The binder covered a largely helical face of its target, a bacterial MIP18 family-like domain-containing protein. This surface ran from a proline-containing loop, across a helix bearing exposed aromatic side chains, to the C-terminal helix and tail. The binder was a miniprotein of 94 residues. All structures and binding effects described here were computed, not measured.

Target sequence: MTLKERIEDALRGVIDPGTKLDIMRMKLVRDILIDQDGGVNLTFRPASPVCPMAFKLCYDIKTAVQQVEGVKGVEVKVAGYDRADELMEVLKQAGNQ

Starting binder sequence: SNPFRKFMKEKAGGVSDKMLEKLLGYVEAFKGPDPLKALADLQSSMTSKLNVKELANFVKASREYVKENPTSQSMRTLVRALAIQLDPLEKYYQ

This is the structural model for those sequences.
């Protein structure tokens, strides 16, 4: 299995608590890219622009991907969320403390 | 000797003692080794309209604290994160 396939499998373990479906089946993760150094970039697009679980899902995505062998870092971009830029800034600031 | 905790116990009206201690527990967890987990856990714990109303009152008092006192970057990030989490929860339970 490729590294990308293993990342996708890990993300199938992340469950949206509102729907009880995995976030890959819901198509909430897009644009998974792996760089030469094992850094992973992906985009999280919640089902609603006012998703009440956006922080939890970002944390679960980051945790699931980070645990895959060969992954050196994870950047989660957020799209389609009313406060996407602020959420991404908090994720960056809290991650650095 | 925790001035934020003291302030919140004195100034956070509309928050039950039980909910206040729970939220202060998440504030302490945010200062620990995994701040993002603390935010995720807090968000998961908000499951009713009453919880969301009490969170709103906590956030209001937290913003007052930040306005009135010298604060760390970590505390300002926390208060911003709480406000961002609150907004969609209020809309969800409207």
């Amino acid at each position: 299995m490729t590294l990308k396939e293993r990342i996708e499998d890990a993300l199938r373990g992340v469950i949206d608590p509102g729907t009880k479906l995995d976030i890959m089946r819901m198509k909430l993760v897009r644009d998974i890219l792996i760089d030469q150094d094992g850094g992973v970039n992906l985009t999280f697009r919640p089902a609603s622009p006012v998703c009440p679980m956006a922080f939890k899902l970002c944390y679960d995505i980051k945790t699931a991907v980070q645990q895959v062998e060969g992954v050196k870092g994870v950047e989660v971009k957020v799209a389609g969320y009313d406060r996407a830029d602020e959420l991404m800034e908090v994720l960056k600031q809290a991650g650095n403390q | 000797s925790n001035p934020f905790r003291k302030f919140m116990k004195e100034k956070a009206g509309g928050v039950s003692d039980k909910m206040l201690e729970k939220l202060l527990g998440y504030v302490e967890a945010f200062k620990g080794p995994d701040p993002l987990k603390a935010l995720a856990d807090l968000q998961s714990s908000m499951t009713s309209k009453l919880n969301v109303k009490e969170l709103a009152n906590f956030v209001k008092a937290s913003r007052e604290y930040v306005k009135e006192n010298p604060t760390s970057q970590s505390m300002r990030t926390l208060v911003r994160a709480l406000a961002i989490q609150l907004d969609p929860l209020e809309k969800y339970y409207q």

The binder's helix 3 lay against target residues P52 to Y59, while its helix 5 stretched from target Q97 past F55 to V50. Each trial applied one or two swaps to the template, meaning the best design so far.

## Trial 1: Q43→T

Introducing Q43→T gave a decline in predicted binding. The binder's Q43, in helix 3, had hydrogen-bonded to the backbone of target P52, A54, F55 and K56, where a loop turns into a helix. Threonine kept only a contact with target M53, probably because it was too short to reach that backbone.

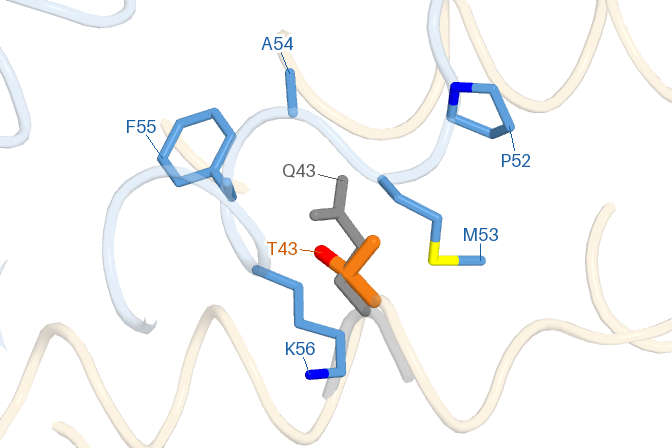
Q43→T beside target residues P52 to K56, with the old side chain gray, the new one orange and the target's residues blue. Only one of the repeated predictions is pictured each time, with dashes for its possible hydrogen bonds; some don't hold up in repeat predictions, and the text doesn't count them.

## Trial 2: P35→T/L39→E

With P35→T/L39→E, the modelled interface was far worse than the template's, and no reliable complex emerged. In the binder's helix 3, P35 had touched target Q97 and L39 had rested on target F55. Burying a carboxylate against an aromatic ring could be costly, although the loss of proline may also have mattered.

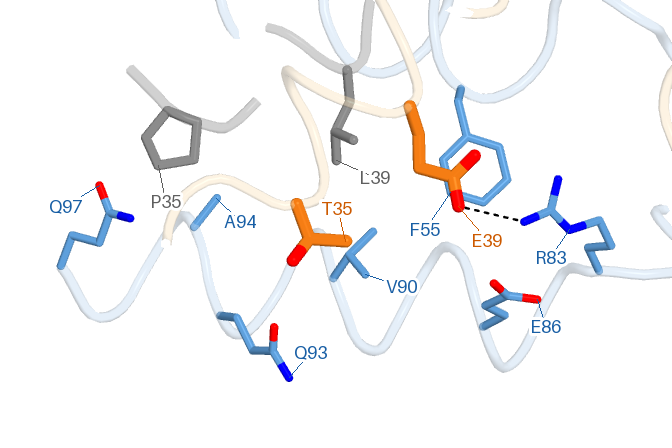
P35→T/L39→E, with target residues including F55, A94 and Q97.

## Trial 3: F30→P

Put simply, F30→P was predicted to make the binder hold far less tightly, leaving its placement uncertain. F30, in the binder's helix 2, had lain against target A94 and Q97 and made a backbone hydrogen bond to Q97. Proline lacks both the aromatic ring and the backbone NH, so it may have disturbed the binder's own fold.

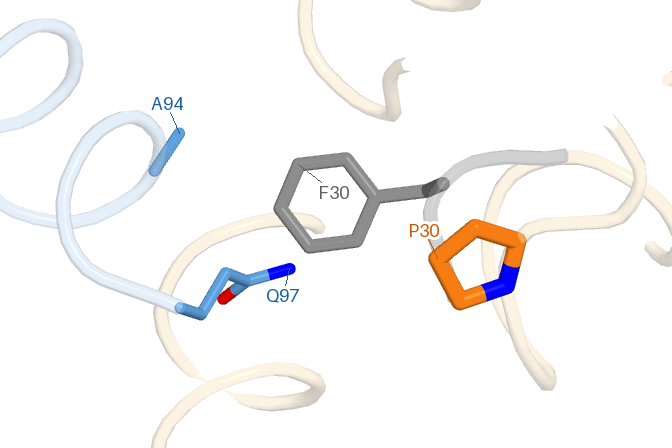
F30→P laid onto the earlier design's pose, with target A94 and Q97.

## Trial 4: S74→M/Y92→V

When S74→M/Y92→V was introduced, the predicted complex was about as tight as before. In the binder's helix 5, methionine gave up serine's hydrogen bond to target Q97, and valine only grazed target V50 where tyrosine had covered P52. These outlying contacts seemed dispensable, or were offset by new packing from binder T77 and P88. The template was unchanged.

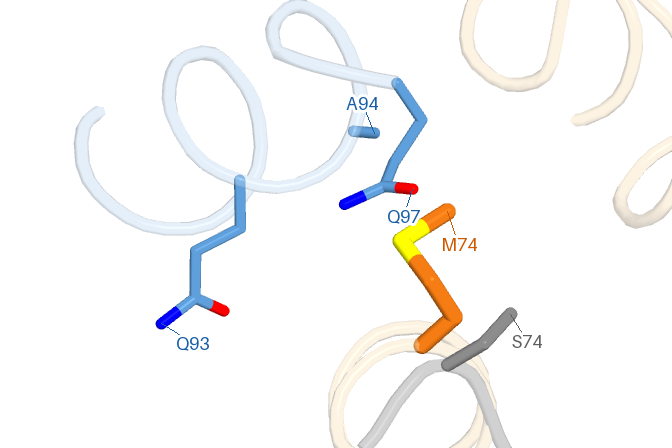
S74→M, with target Q93, A94 and Q97.

## Trial 5: A81→G/D87→I

The pair A81→G/D87→I badly hurt computed binding. The binder's A81, in helix 5, had fitted against target F55 and V90, whereas glycine lost F55 and scarcely reached V90. Isoleucine also gave up most of aspartate's contact with target R83. A cavity, a more flexible helix or the missing acid could each have contributed.

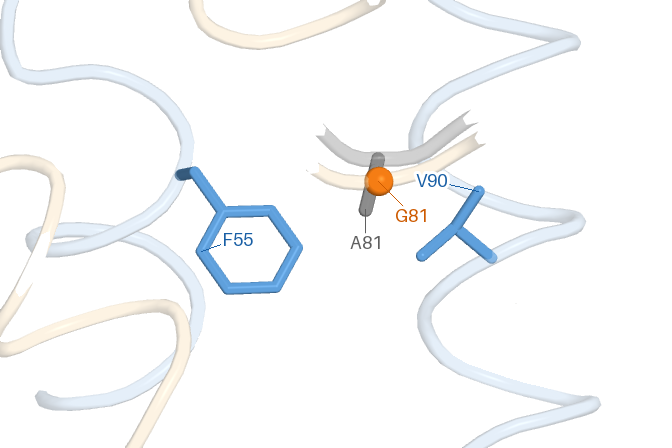
A81→G, with target F55 and V90.

## Trial 6: R80→K

Once the binder acquired R80→K, the complex was expected to be about as stable as before. Arginine, in helix 5, had hydrogen-bonded to target Q93, while lysine leaned on target V90 instead. That hydrogen bond therefore appeared replaceable, but the swap was not kept.

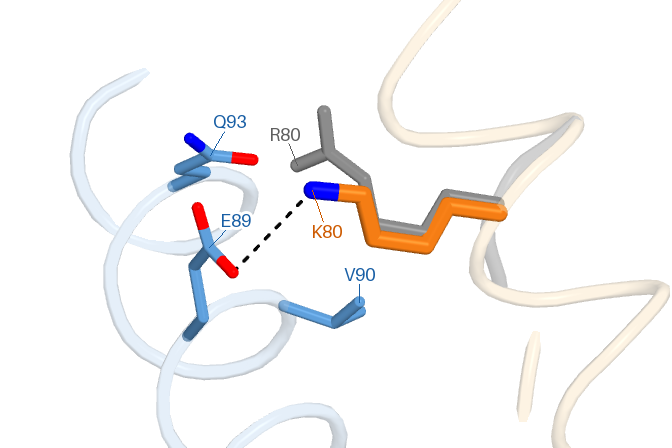
R80→K, with target E89, V90 and Q93.

## Trial 7: S44→R

Introducing S44→R brought a steep decline in predicted binding. The small serine in the binder's helix 3 had sat against target K56. Arginine still touched that lysine but placed a second positive charge beside it, making repulsion the likely cause. Binder F30 also lost contacts with target A94 and Q97.

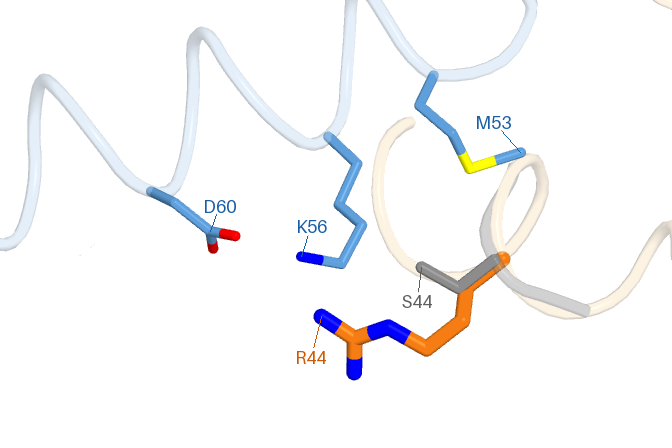
S44→R, with target M53, K56 and D60.

## Trial 8: F30→Y/L89→F

For F30→Y/L89→F, the modelled interface was worse than the template's. Tyrosine at binder position 30 lost target Q97 and only brushed A94. Phenylalanine at 89, in helix 5, met target P52 as leucine had, while binder Y92 shifted from P52 to V50. The added hydroxyl or the bulkier residue at 89 may have fitted poorly; the trial could not separate them.

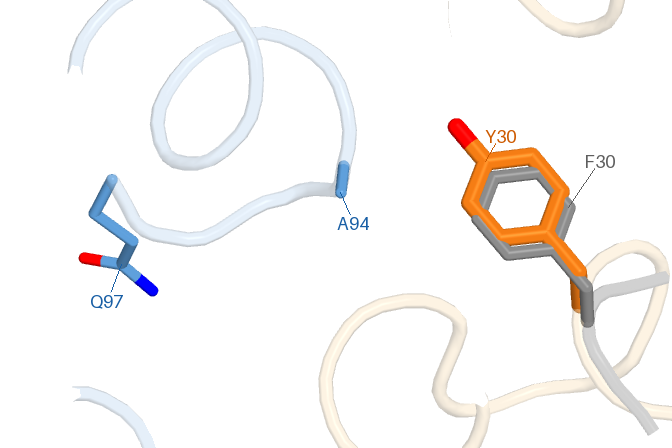
F30→Y, with target A94 and Q97.

## Trial 9: R80→L/A83→D

The swaps R80→L/A83→D made the binder stick more tightly in the prediction, and both entered the template. In helix 5, leucine traded arginine's hydrogen bond to target Q93 for packing against target E86 and V90. The binder's A83 had hardly reached the target's R83, but aspartate formed a salt bridge and a backbone hydrogen bond with it. Nonpolar packing and charge pairing were both plausible gains, and neither was tested alone.

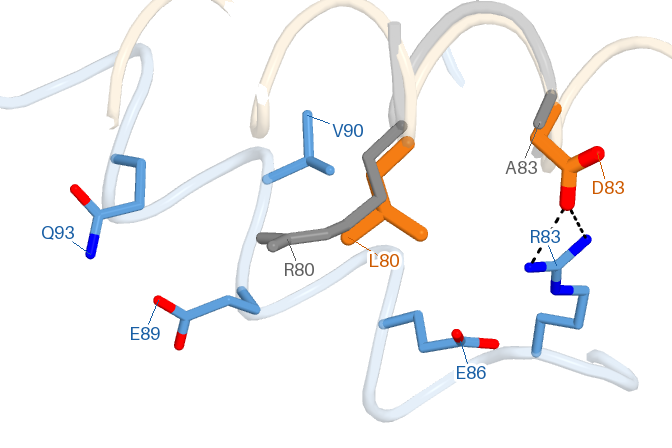
R80→L/A83→D, with target R83, E86, E89, V90 and Q93.

## Trial 10: Q43→E

When Q43→E was introduced, the computed complex was tighter, and this swap was carried forward too. Glutamate kept glutamine's packing on target P52, M53 and F55 and its hydrogen bonds to the backbone of A54, F55 and K56, losing only the bond to P52. Binder I84 also gained target Y81.

The first turn of a helix exposes backbone NH groups and carries a partial positive charge. A carboxylate of the same reach as the amide probably capped this target helix more effectively.

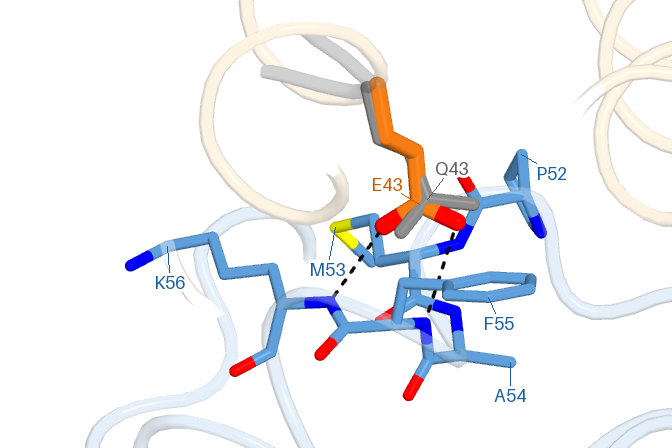
Q43→E, with target P52, M53, A54, F55 and K56.

## Trial 11: I84→H

The swap I84→H greatly hurt predicted binding. Isoleucine, in the binder's helix 5, had nestled among target F55, Y81, R83 and E86. Histidine exchanged Y81 for L87, and binder T77, L80 and A81 each lost a contact. Its flat, polar ring apparently suited the hollow poorly and unsettled the neighbouring packing.

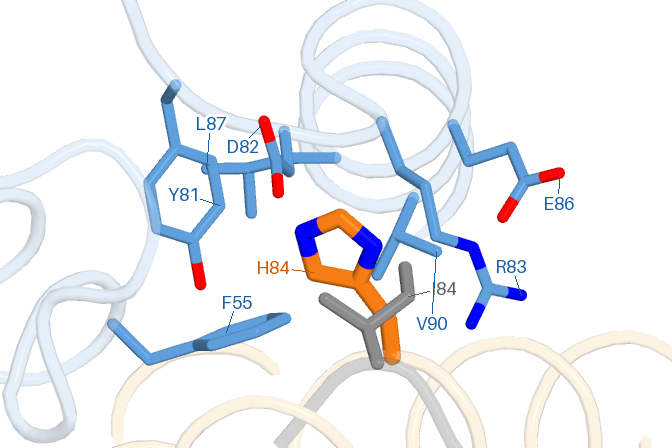
I84→H, with target residues including F55, Y81, R83, E86 and L87.

## Trial 12: L78→F/P88→I

With L78→F/P88→I in helix 5, the complex was expected to remain about equally stable. Binder position 78 made no lasting target contact either way. Isoleucine at 88 kept proline's contact with target V50 and exchanged P52 for Y81. Binder D87 and K91 gained salt bridges to target R83 and D82, while binder D83 lost its backbone hydrogen bond. The template stayed as it was.

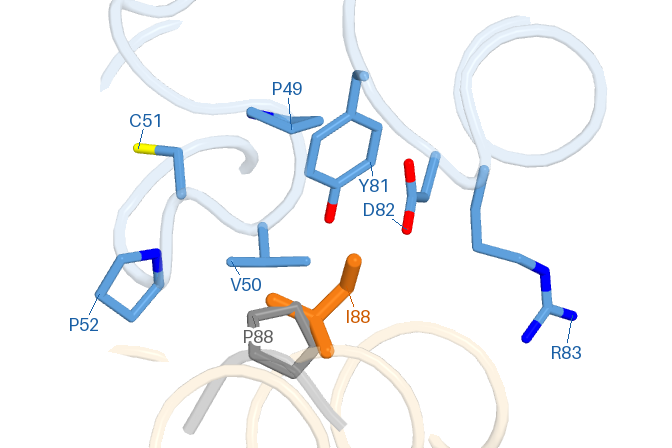
P88→I, with target residues including V50, P52 and Y81.

## Trial 13: E43→V

Introducing E43→V lowered predicted binding. Valine could not hydrogen-bond to the start of the target helix and touched only target M53, much as threonine had. New bonds from binder Q85 to the backbone of target C51 and P52 evidently did not compensate. Both short, branched replacements pointed to a need for length and a polar tip.

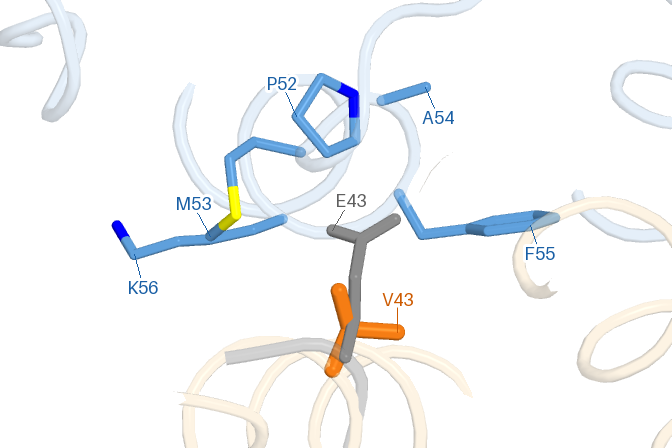
E43→V, with target residues P52 to K56.

## Trial 14: Y92→F

The modelled interface for Y92→F was about equal to the template's, and the swap was not retained. Both rings, near the binder's C-terminus, rested on target P52, suggesting that the hydroxyl added little.

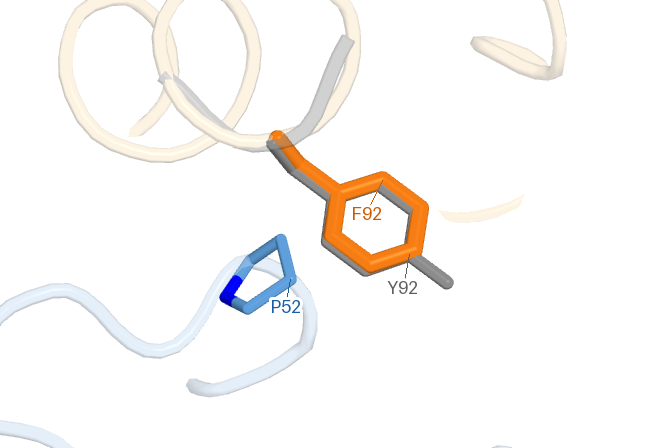
Y92→F, with target P52.

## Trial 15: I84→Y/L89→V

Put simply, I84→Y/L89→V left the binder predicted to stick far less tightly, with no dependable arrangement on the target. Binder L89 had only skimmed target P52, whereas I84 had filled the hollow beside target F55. Given the histidine result, an oversized ring at 84 was the likelier cause, though valine could have contributed.

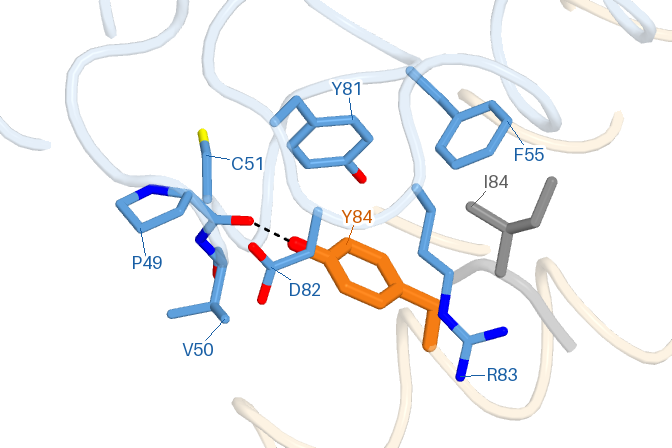
I84→Y, with target residues including F55, Y81 and R83.

## Trial 16: Q73→T

When Q73→T was introduced, the predicted complex was essentially no different. Both side chains, in the binder's helix 5, made only glancing contact with target Q93, so there was probably little to gain or lose. The template kept glutamine.

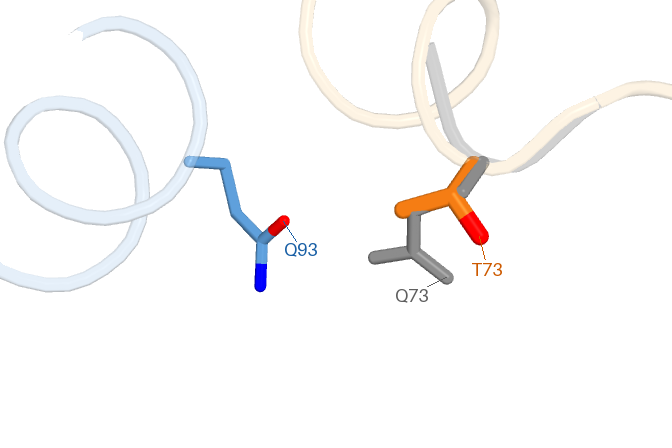
Q73→T, with target Q93.

## Trial 17: L36→F/K37→I

The pair L36→F/K37→I severely hurt computed binding, and the binder found no convincing position. In helix 3, L36 had lain between target Y59 and L91, with K37 also against Y59. Phenylalanine may have crowded that space, or isoleucine may have been a poor substitute for lysine's long, flexible chain.

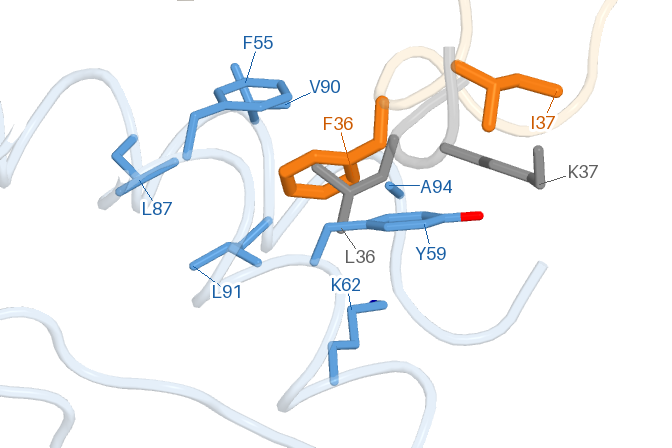
L36→F/K37→I, with target residues including Y59, K62 and L91.

## Trial 18: P35→N/L36→E

Once the binder acquired P35→N/L36→E, the complex was expected to be far less stable. Asparagine lost proline's contact with target Q97 but hydrogen-bonded to the backbone of A94. Glutamate formed a salt bridge with target K62 and still touched L91, but lost Y59. The new polar bonds apparently could not repay the loss of leucine's nonpolar fit, proline's rigidity, or both.

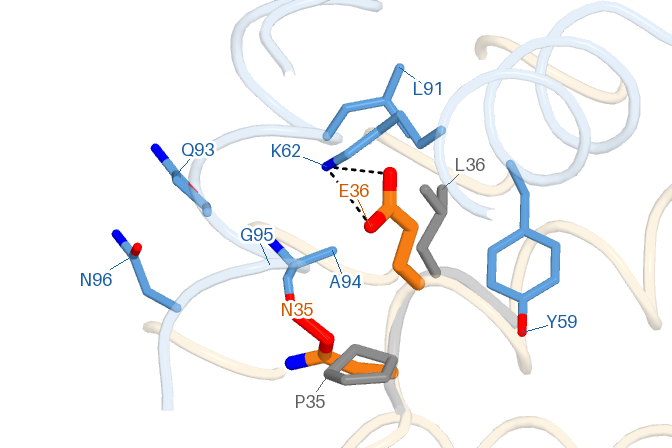
P35→N/L36→E, with target residues including Y59, K62, L91 and A94.

## Trial 19: E43→Q/D83→E

Introducing E43→Q/D83→E gave a large decline in predicted binding. Glutamine still bonded to the target backbone at P52 and A54 to K56, but its return undid the gain of trial 10. Glutamate at binder position 83 lost both the salt bridge and the backbone hydrogen bond to target R83. Since its charge was unchanged, the longer side chain probably misplaced the carboxylate, adding to the cost.

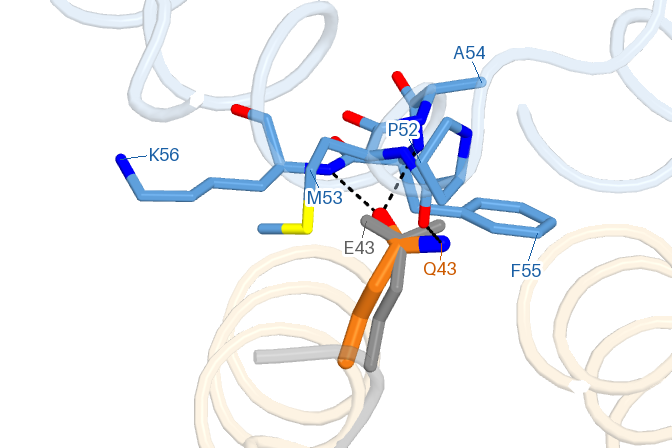
E43→Q, with target residues P52 to K56.

## What the target wants from a binder

The best design came from trial 10 and carried Q43→E/R80→L/A83→D. It was predicted to bind far better than the starting design, with a confidently modelled interface.

Final binder sequence: SNPFRKFMKEKAGGVSDKMLEKLLGYVEAFKGPDPLKALADLESSMTSKLNVKELANFVKASREYVKENPTSQSMRTLVLALDIQLDPLEKYYQ

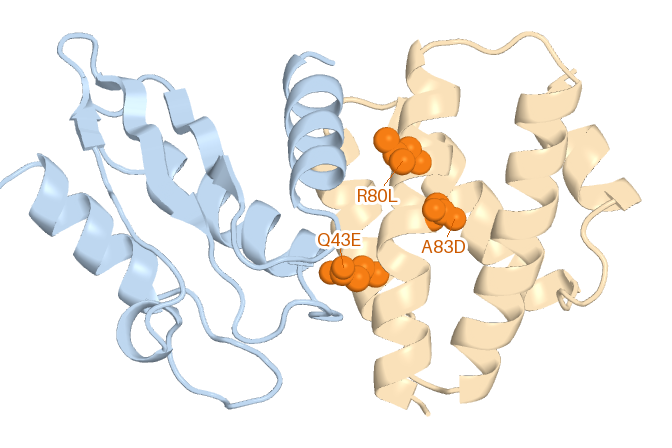
The whole final complex, with the target pale blue, the binder pale orange and the side chains that differ from the start as orange spheres.

The predictions favored a close nonpolar fit around target F55, flanked by two acidic anchors. The clearest anchor was glutamate at binder position 43, reaching the backbone of target A54 to K56. The other was aspartate at binder position 83, paired with target R83 and gained together with leucine at 80 against target V90. Binder L39, A81 and I84 enclosed target F55, while binder L36, K37 and A40 covered target Y59. Among these six, only I84 was changed alone, so the case for the others rested on paired swaps or contacts.

The predictions disfavored short, branched residues at binder position 43, rings at 84, arginine at 44 beside target K56, and proline at 30. Pairs that put an acid at binder position 36 or 39, an aromatic ring at 36, glycine at 81 or the longer acid at 83 also fared poorly. Binder positions 73, 74, 78, 88 and 92 tolerated the swaps tried, without a predicted gain.